A tryptophan in one of the target's loops offered a broad aromatic surface for a binder to lean on, with a glutamate two residues along and a proline-rich loop nearby. The target was a cupin domain-containing protein from Achromobacter, and the binder was a 113-residue nanobody. Nothing here was measured: the structures, and the effect of each sequence change, were computed.

Target sequence: MKLIQDSDEVETSMQGIAHRTIASHRDGLTGLSVWHQKIAVGMATPDHWHECSEVIVCEQGRGRVESDEGSLRFSAGMSVAIPGCVVHQIFNDGQDTLVIRGILAASPVEVFHPDGEPLPLPWIS

Starting nanobody: DVQLVESGGGLVQPGGSLRLSCAASESILSLPNMAWYRQGPGEQRELVAVINIEGNTYYADSVKGRFTISRDNAKNMVYLLMSNLRPEDTAVYYCNRLKKEPWGQGTQVTVSS

The predicted pose of the binder on its target:
């Protein structure tokens, strides 16, 4: 088992998104990933999907998840459960940085565009 | 290595139906994802449908509402039920573990008017 300390996210080529992989298969986990992300005001993730389920824990700010299943607004102290294979996009709807922790039921995580083409991540997943 | 064997293809008229089958060499309970791909003449292989271990599904827009992926864990099978077939659905269909080598031989589906 490993002790992992959170550190600052690294800005990525994905505009408006700073990312840190907290835990993954590189730490000896085979079925879990933990991501930590900061999303700048007015910015969003790409529209995307992955086969694994995900829980998004909001630590700071306000956001919105858009999907074919509807739209959910969330803020600090809330979590959003996203089933696998659901196309979704996460927006920062607030006036401050949106800070989220993603728990994904796979490691590594492969991400796809809505049309099923692989979406290359600017971080090692 | 997991071996996946596709079957059930054939010649069908537009508007018809087919059910494709995928037999796995080991239990599909240990396989988190199962997918169907297709490759038309002169085209690249494209993703058609995915089913994960929890039974959640993804469909390409071109087949949504017409195709249904399913799994039968007791029979160690994955299926693709294709309805309201169109000439554009003509392709070799492959069962796979979400873009993992090796690929099987596939099964030909031909929809001709």

Residues are numbered sequentially along each chain, not by an antibody scheme, and every substitution was made in the binder. At the start, the binder's framework residue L47 rested on the tryptophan, target W49. In CDR2, Y58 lay against the target's W49 and C85 and hydrogen-bonded to the target backbone at P114 and G116. The target's glutamate, E51, was touched by N33 of CDR1 and L98 of CDR3, while N52 of CDR2 hydrogen-bonded to its backbone. L98 also reached target F112.

The variant V50E+Y58T gave a predicted loss of affinity against the starting design. Both positions are in CDR2, where V50 had only grazed the target's W49 and C85. Glutamate put a charge beside those nonpolar side chains, and threonine was probably too short to reach the backbone that Y58 had bonded to. The model could not place this variant with confidence, and either substitution could have been responsible.

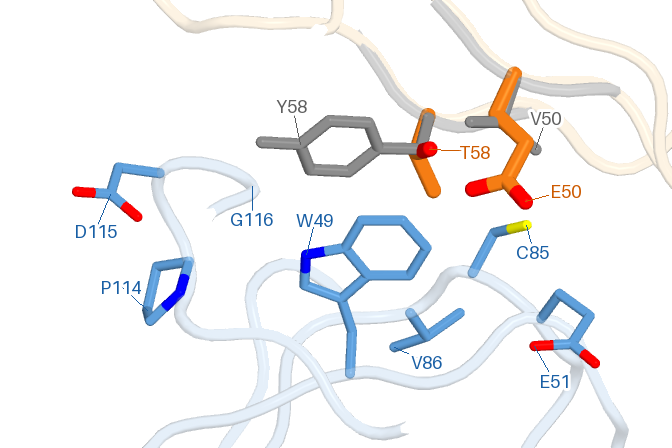
Y58T and V50E laid onto the earlier pose near target W49, C85, P114 and G116, with old side chains in gray, new ones in orange and target residues in blue. Only one of the repeated predictions is pictured each time, with dashes for its possible hydrogen bonds; the text counts only contacts that most of the models share.

Applied to the starting design, N56S+L98E was predicted to disfavor binding. N56, in CDR2, had just brushed the target's P83, G84 and C85, whereas L98 had sat against target E51 and F112. No reliable pose emerged. An acid at 98 could repel the target's glutamate and would be a poor partner for its phenylalanine, though the serine may also have mattered.

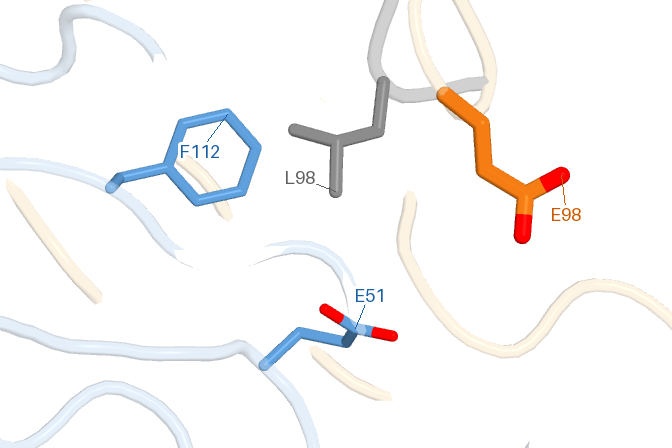
L98E laid onto the earlier pose, beside target E51 and F112.

Under K99R, predicted binding to the target improved, and this variant became the best design so far. The CDR3 lysine had hardly reached target P118, but arginine packed against it, and the binder's N56 also settled onto target C85. Arginine keeps the positive charge while adding length and a flat guanidinium group, which plausibly suited the proline ring.

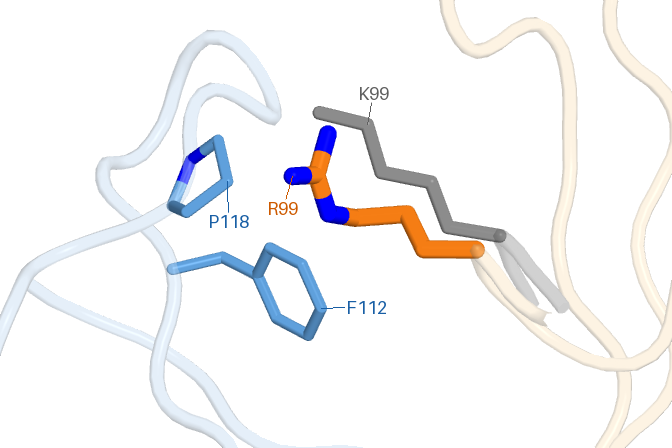
K99R beside target F112 and P118.

With N52G+E54T, the binder appeared in the model to bind much less tightly, and its placement became uncertain. N52 had packed against target E51 and hydrogen-bonded to its backbone, while E54, also in CDR2, had only skimmed target S53. Losing the asparagine side chain seems the likelier cause, since glycine offers no replacement and loosens a loop, but the two changes were not separated.

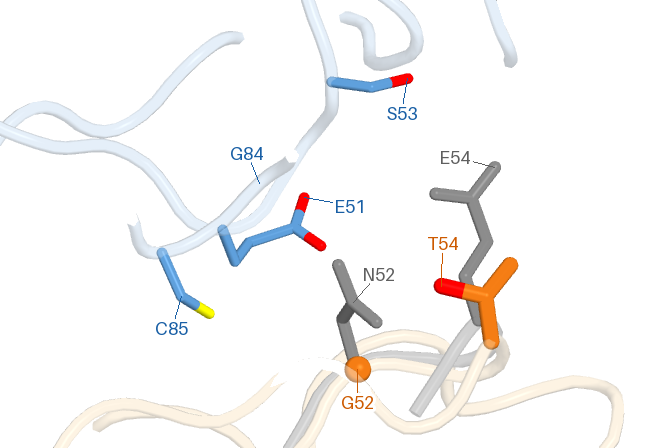
N52G and E54T laid onto the earlier pose, near target E51, S53, G84 and C85.

Per the model, P32A+N56K+Y58R severely impaired recognition of the target, leaving no dependable pose. P32, in CDR1, had made no lasting contact, but N56 and Y58 had both rested on target C85, with the tyrosine also covering target W49 and G116. Two long, flexible cations may have been a poor match for this largely uncharged surface.

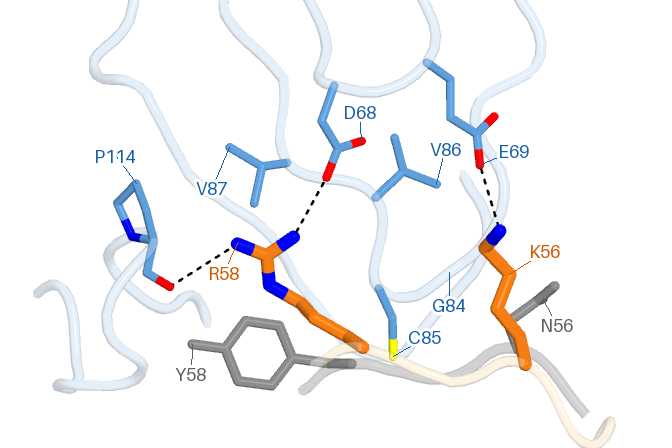
Y58R and N56K near target D68, E69, C85, V87 and P114.

For L98V, the predicted outcome was a large loss of affinity. Leucine had lain against the target's E51 and F112, and with valine the complex could not be modelled confidently. Valine is also hydrophobic, but it is shorter and branches closer to the backbone. The contacts did not show why so modest a change cost so much in this sequence.

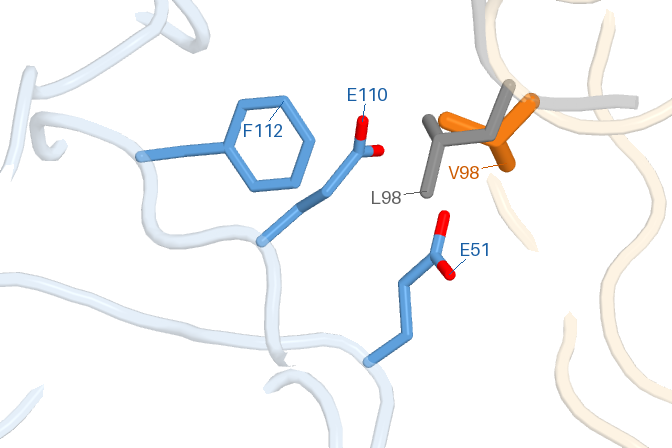
L98V beside target E51, E110 and F112.

The variant N56P brought a steep drop in predicted affinity. The asparagine had been resting on target C85, and the proline variant found no convincing pose. Proline removes a backbone NH and restricts the chain's geometry, so it may have distorted the stretch of CDR2 that carries N52 and Y58.

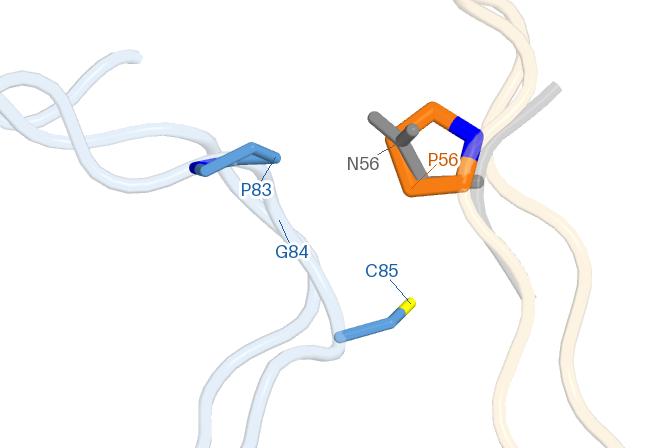
N56P laid onto the earlier pose, next to target P83, G84 and C85.

Applied to the best design so far, Y58M was computed to disfavor binding strongly, and no trustworthy pose remained. Tyrosine had done two jobs, packing on the target's W49, C85 and G116 and hydrogen-bonding to the target backbone at P114 and G116. Methionine is hydrophobic but has neither a ring nor a donor group. As a lone substitution, it suggested that hydrophobicity was not enough here.

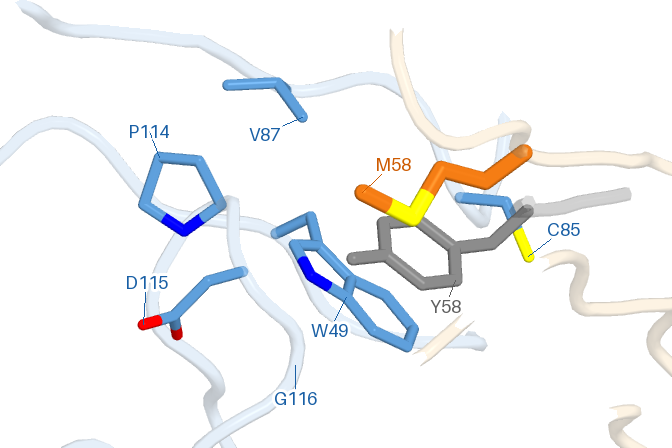
Y58M among target W49, C85, V87, P114, D115 and G116.

Under V50P+N56S+R99A, predicted binding was badly impaired. In the best design so far, these positions rested on the target's W49, C85 and P118, respectively. Proline may have disturbed the strand leading into CDR2, while serine and alanine shortened side chains that had been touching the target. With no settled pose, the loss could not be assigned among them.

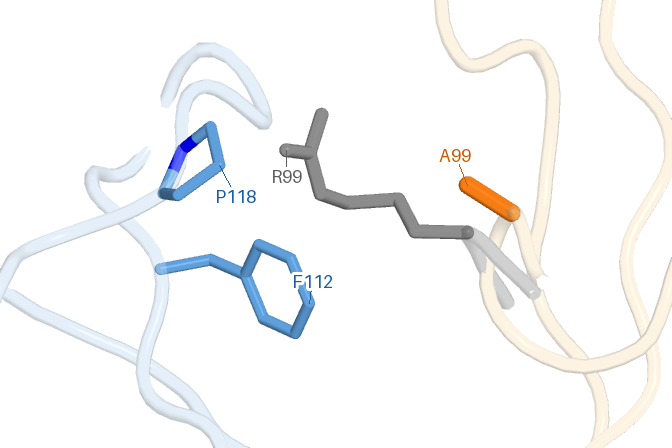
R99A laid onto the earlier pose, near target F112 and P118.

With E54Y+Y58F+L98R, the binder was predicted to hold the target far less tightly and could not be positioned reliably. E54 had been marginal, at the edge of target S53. Phenylalanine kept the ring at 58 but lacked the hydroxyl for bonding to the target backbone. Arginine at 98 might have paired with target E51, yet it also put a bulky charge where leucine had met target F112. Any of these could have contributed.

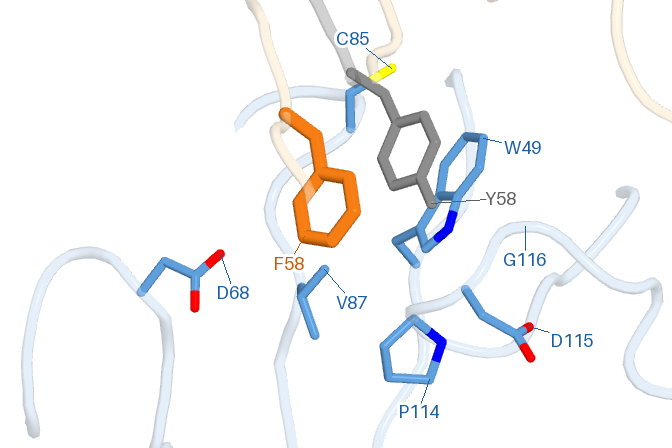
Y58F near target W49, C85, V87, P114 and G116.

According to the model, I28T+L98V enhanced recognition of the target, and both substitutions were carried forward. Valine kept leucine's contacts with target E51 and F112, and the binder's N52 took over from N56 in packing on target C85. Position 28, in CDR1, had no steady contact before or after. L98V alone had fared very poorly in the same background, so its effect depended on I28T, for reasons the contacts did not explain.

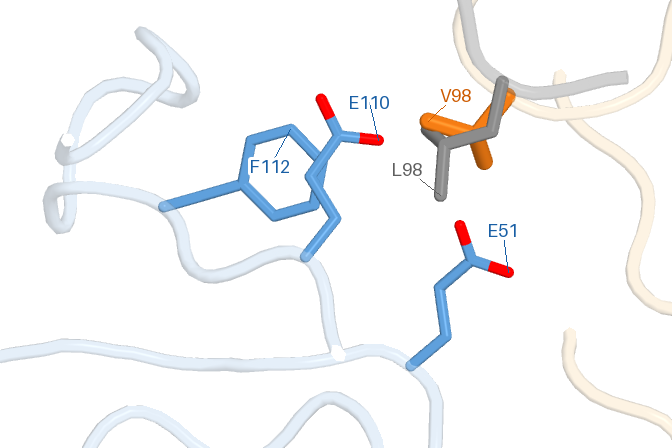
L98V with target E51, E110 and F112.

For N33S+N52A+N56Q, the predicted result was a sharp fall in affinity, with no credible pose. In the best design so far, N33 hydrogen-bonded to target E51, and N52 bonded to that residue's backbone while touching target C85. Serine may have been too short to keep the first bond, and alanine has no polar group for the second. The glutamine lengthened a side chain that was only lightly engaged.

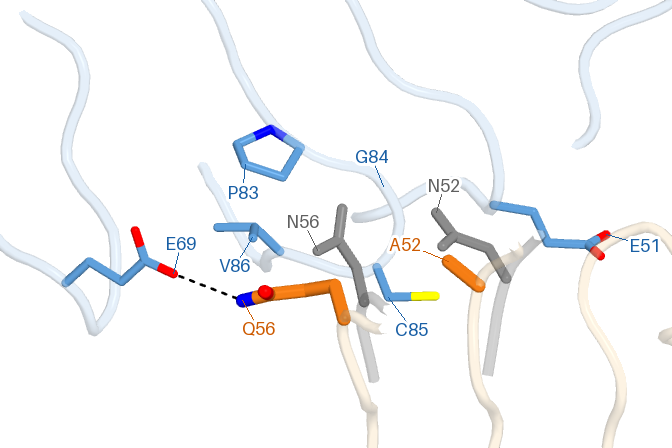
N56Q and N52A near target E51, E69, P83, G84 and C85.

The variant L29I+P32L produced a gain in predicted affinity and became the best design so far. Neither CDR1 position touched the target consistently, before or after, although the binder's V50 now packed on target C85. Replacing a proline may have let the loop settle differently, but the contacts did not establish this or say which substitution helped.

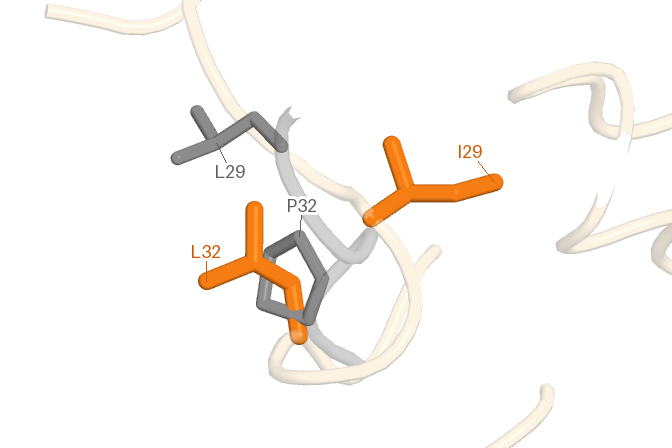
L29I and P32L, with the old binder laid onto the new pose and no target residue close enough to be drawn.

Applied to that design, N52S+Y58Q+R99S was predicted to disfavor binding heavily, and the pose was no longer well defined. By this stage R99 packed on the target's E110, F112 and P118 and formed a salt bridge with E110, which serine could not do. The variant also shortened the residue that bonded to the backbone of target E51 and removed the ring from target W49. Keeping all three positions polar was evidently not sufficient.

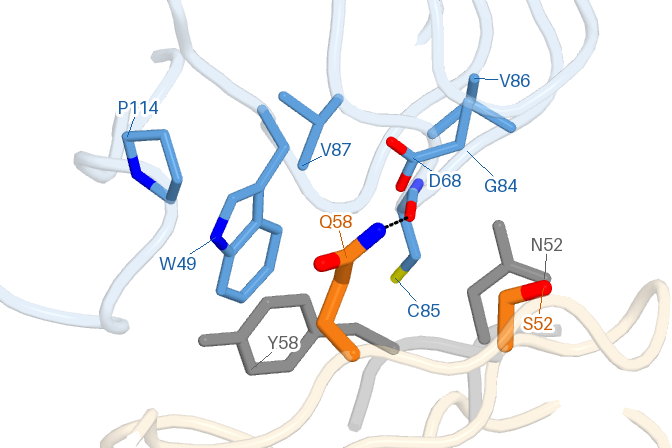
Y58Q and N52S near target W49, G84, C85, V87 and P114.

Under Y58S+R99Y, modelled binding was greatly weakened, again without a firm pose. Serine retained a hydroxyl at 58, but probably could neither cover target W49 nor reach the target backbone at P114. Tyrosine at 99 offered a ring to target F112 and P118, at the price of the charge that had paired with target E110.

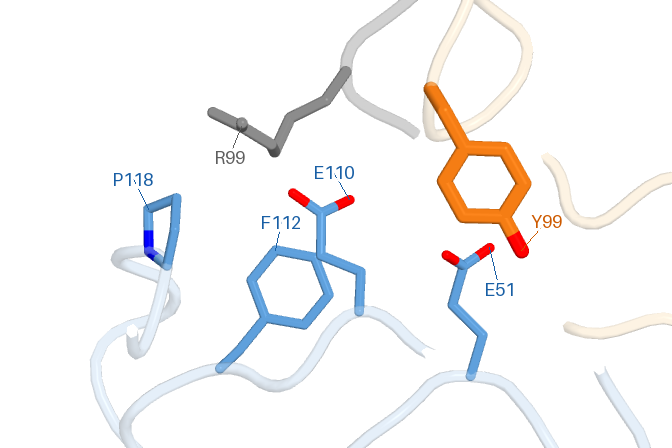
R99Y laid onto the earlier pose, among target E51, E110, F112 and P118.

With N56Y+Y58F+R99Y, the binder appeared to bind far less tightly in the prediction. Here the contacts could be followed. Y56 hydrogen-bonded to target D68 and packed on the target's E69, C85 and V86. F58 lay on target W49 and V87 without the backbone hydrogen bonds, and Y99 kept target F112 and P118 but lost the salt bridge. The binder's N33 and N52 left target E51 for C85 and the G84 backbone, respectively, and its L47 reached target G116. The new contacts apparently could not make up for the original polar ones.

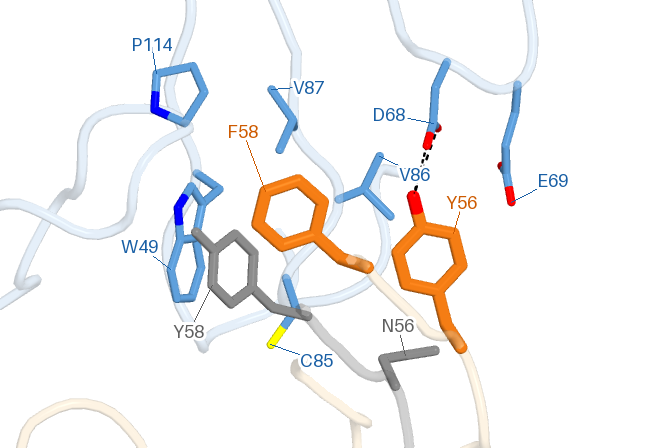
Y58F and N56Y near target W49, D68, E69, C85, V86 and V87.

Per the model, N52W+V98F greatly impaired recognition of the target, and no pose could be trusted. N52 had fitted by the target's E51 and C85, and V98 against its E51 and F112. Two large aromatics probably crowded the space around that glutamate, and the asparagine's amide was lost as well.

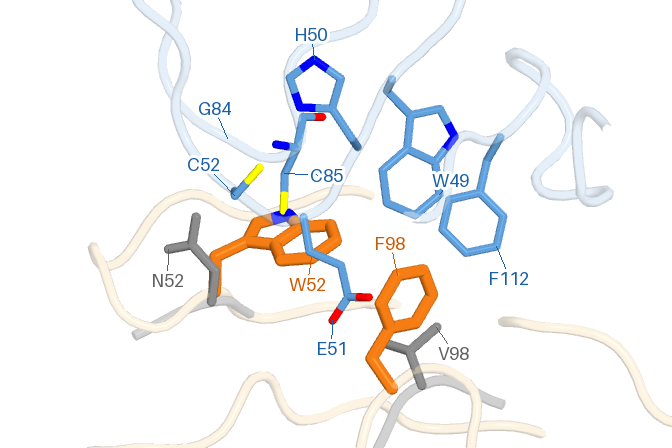
N52W and V98F laid onto the earlier pose, near target W49, E51, C85 and F112.

For L31G+M34I+Y58W, the predicted outcome was a gain of affinity, and all three were kept. The CDR1 positions 31 and 34 had no stable contact in either design. Tryptophan at 58 still packed on target W49 and hydrogen-bonded to the backbone of target P114, and it also lay against target D115 and G116. The hydrogen bond to G116 was gone, as was the packing of binder residues 50 and 58 on target C85. An indole, like tyrosine, combines a ring with a donor, which may explain its fit, though the CDR1 changes may share the credit.

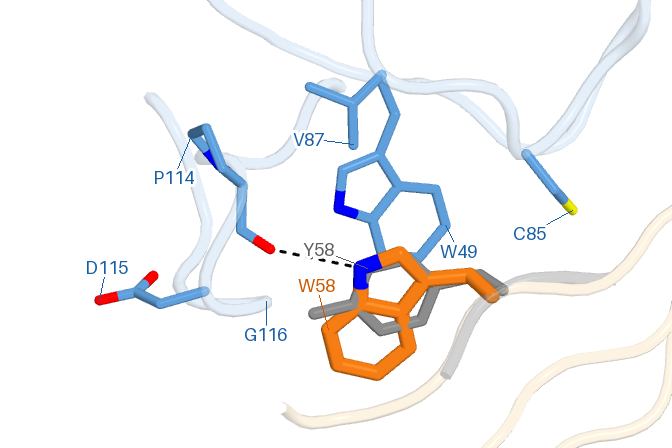
Y58W among target W49, C85, V87, P114, D115 and G116.

That variant was the best overall, carrying I28T+L29I+L31G+P32L+M34I+Y58W+L98V+K99R. Its interface was modelled with confidence, and its predicted binding was far better than that of the starting design.

Final nanobody: DVQLVESGGGLVQPGGSLRLSCAASESTISGLNIAWYRQGPGEQRELVAVINIEGNTWYADSVKGRFTISRDNAKNMVYLLMSNLRPEDTAVYYCNRVRKEPWGQGTQVTVSS

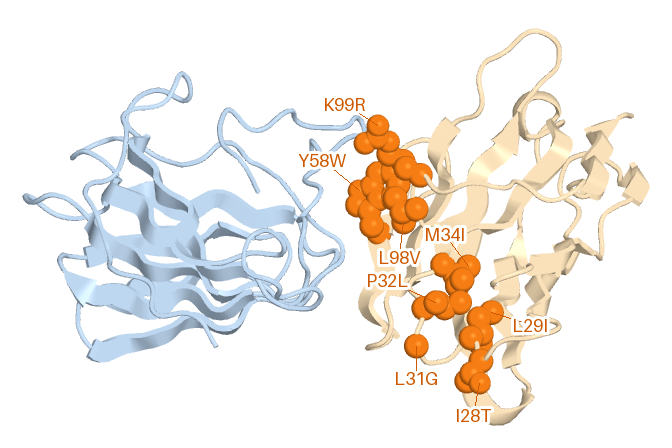
The whole final complex, with the target in pale blue, the binder in pale orange and the side chains that differ from the start as orange spheres.

For this target, the predictions favored an aromatic side chain with a hydrogen-bond donor at binder position 58, tyrosine or tryptophan, spanning target W49 and the backbone of target P114. The binder's L47 and V50 supplied further nonpolar cover for W49. Around target E51, they favored keeping the binder's asparagines at 33 and 52 for hydrogen bonding, with an aliphatic residue at 98 that also met target F112: leucine, or valine when accompanied by I28T. At 99 they favored arginine, which lay along target F112 and P118 and paired with target E110.

The predictions disfavored methionine at 58 and proline at 56, each tested alone. Evidence from combined substitutions, which is less specific, also argued against other residues at 58 lacking a ring or a donor, charged or aromatic residues at 98, replacing N52, and removing the charge at 99. Changes in CDR1 away from the contact surface accompanied several predicted gains, so that loop merits exploring while the residues that meet the target keep their chemistry.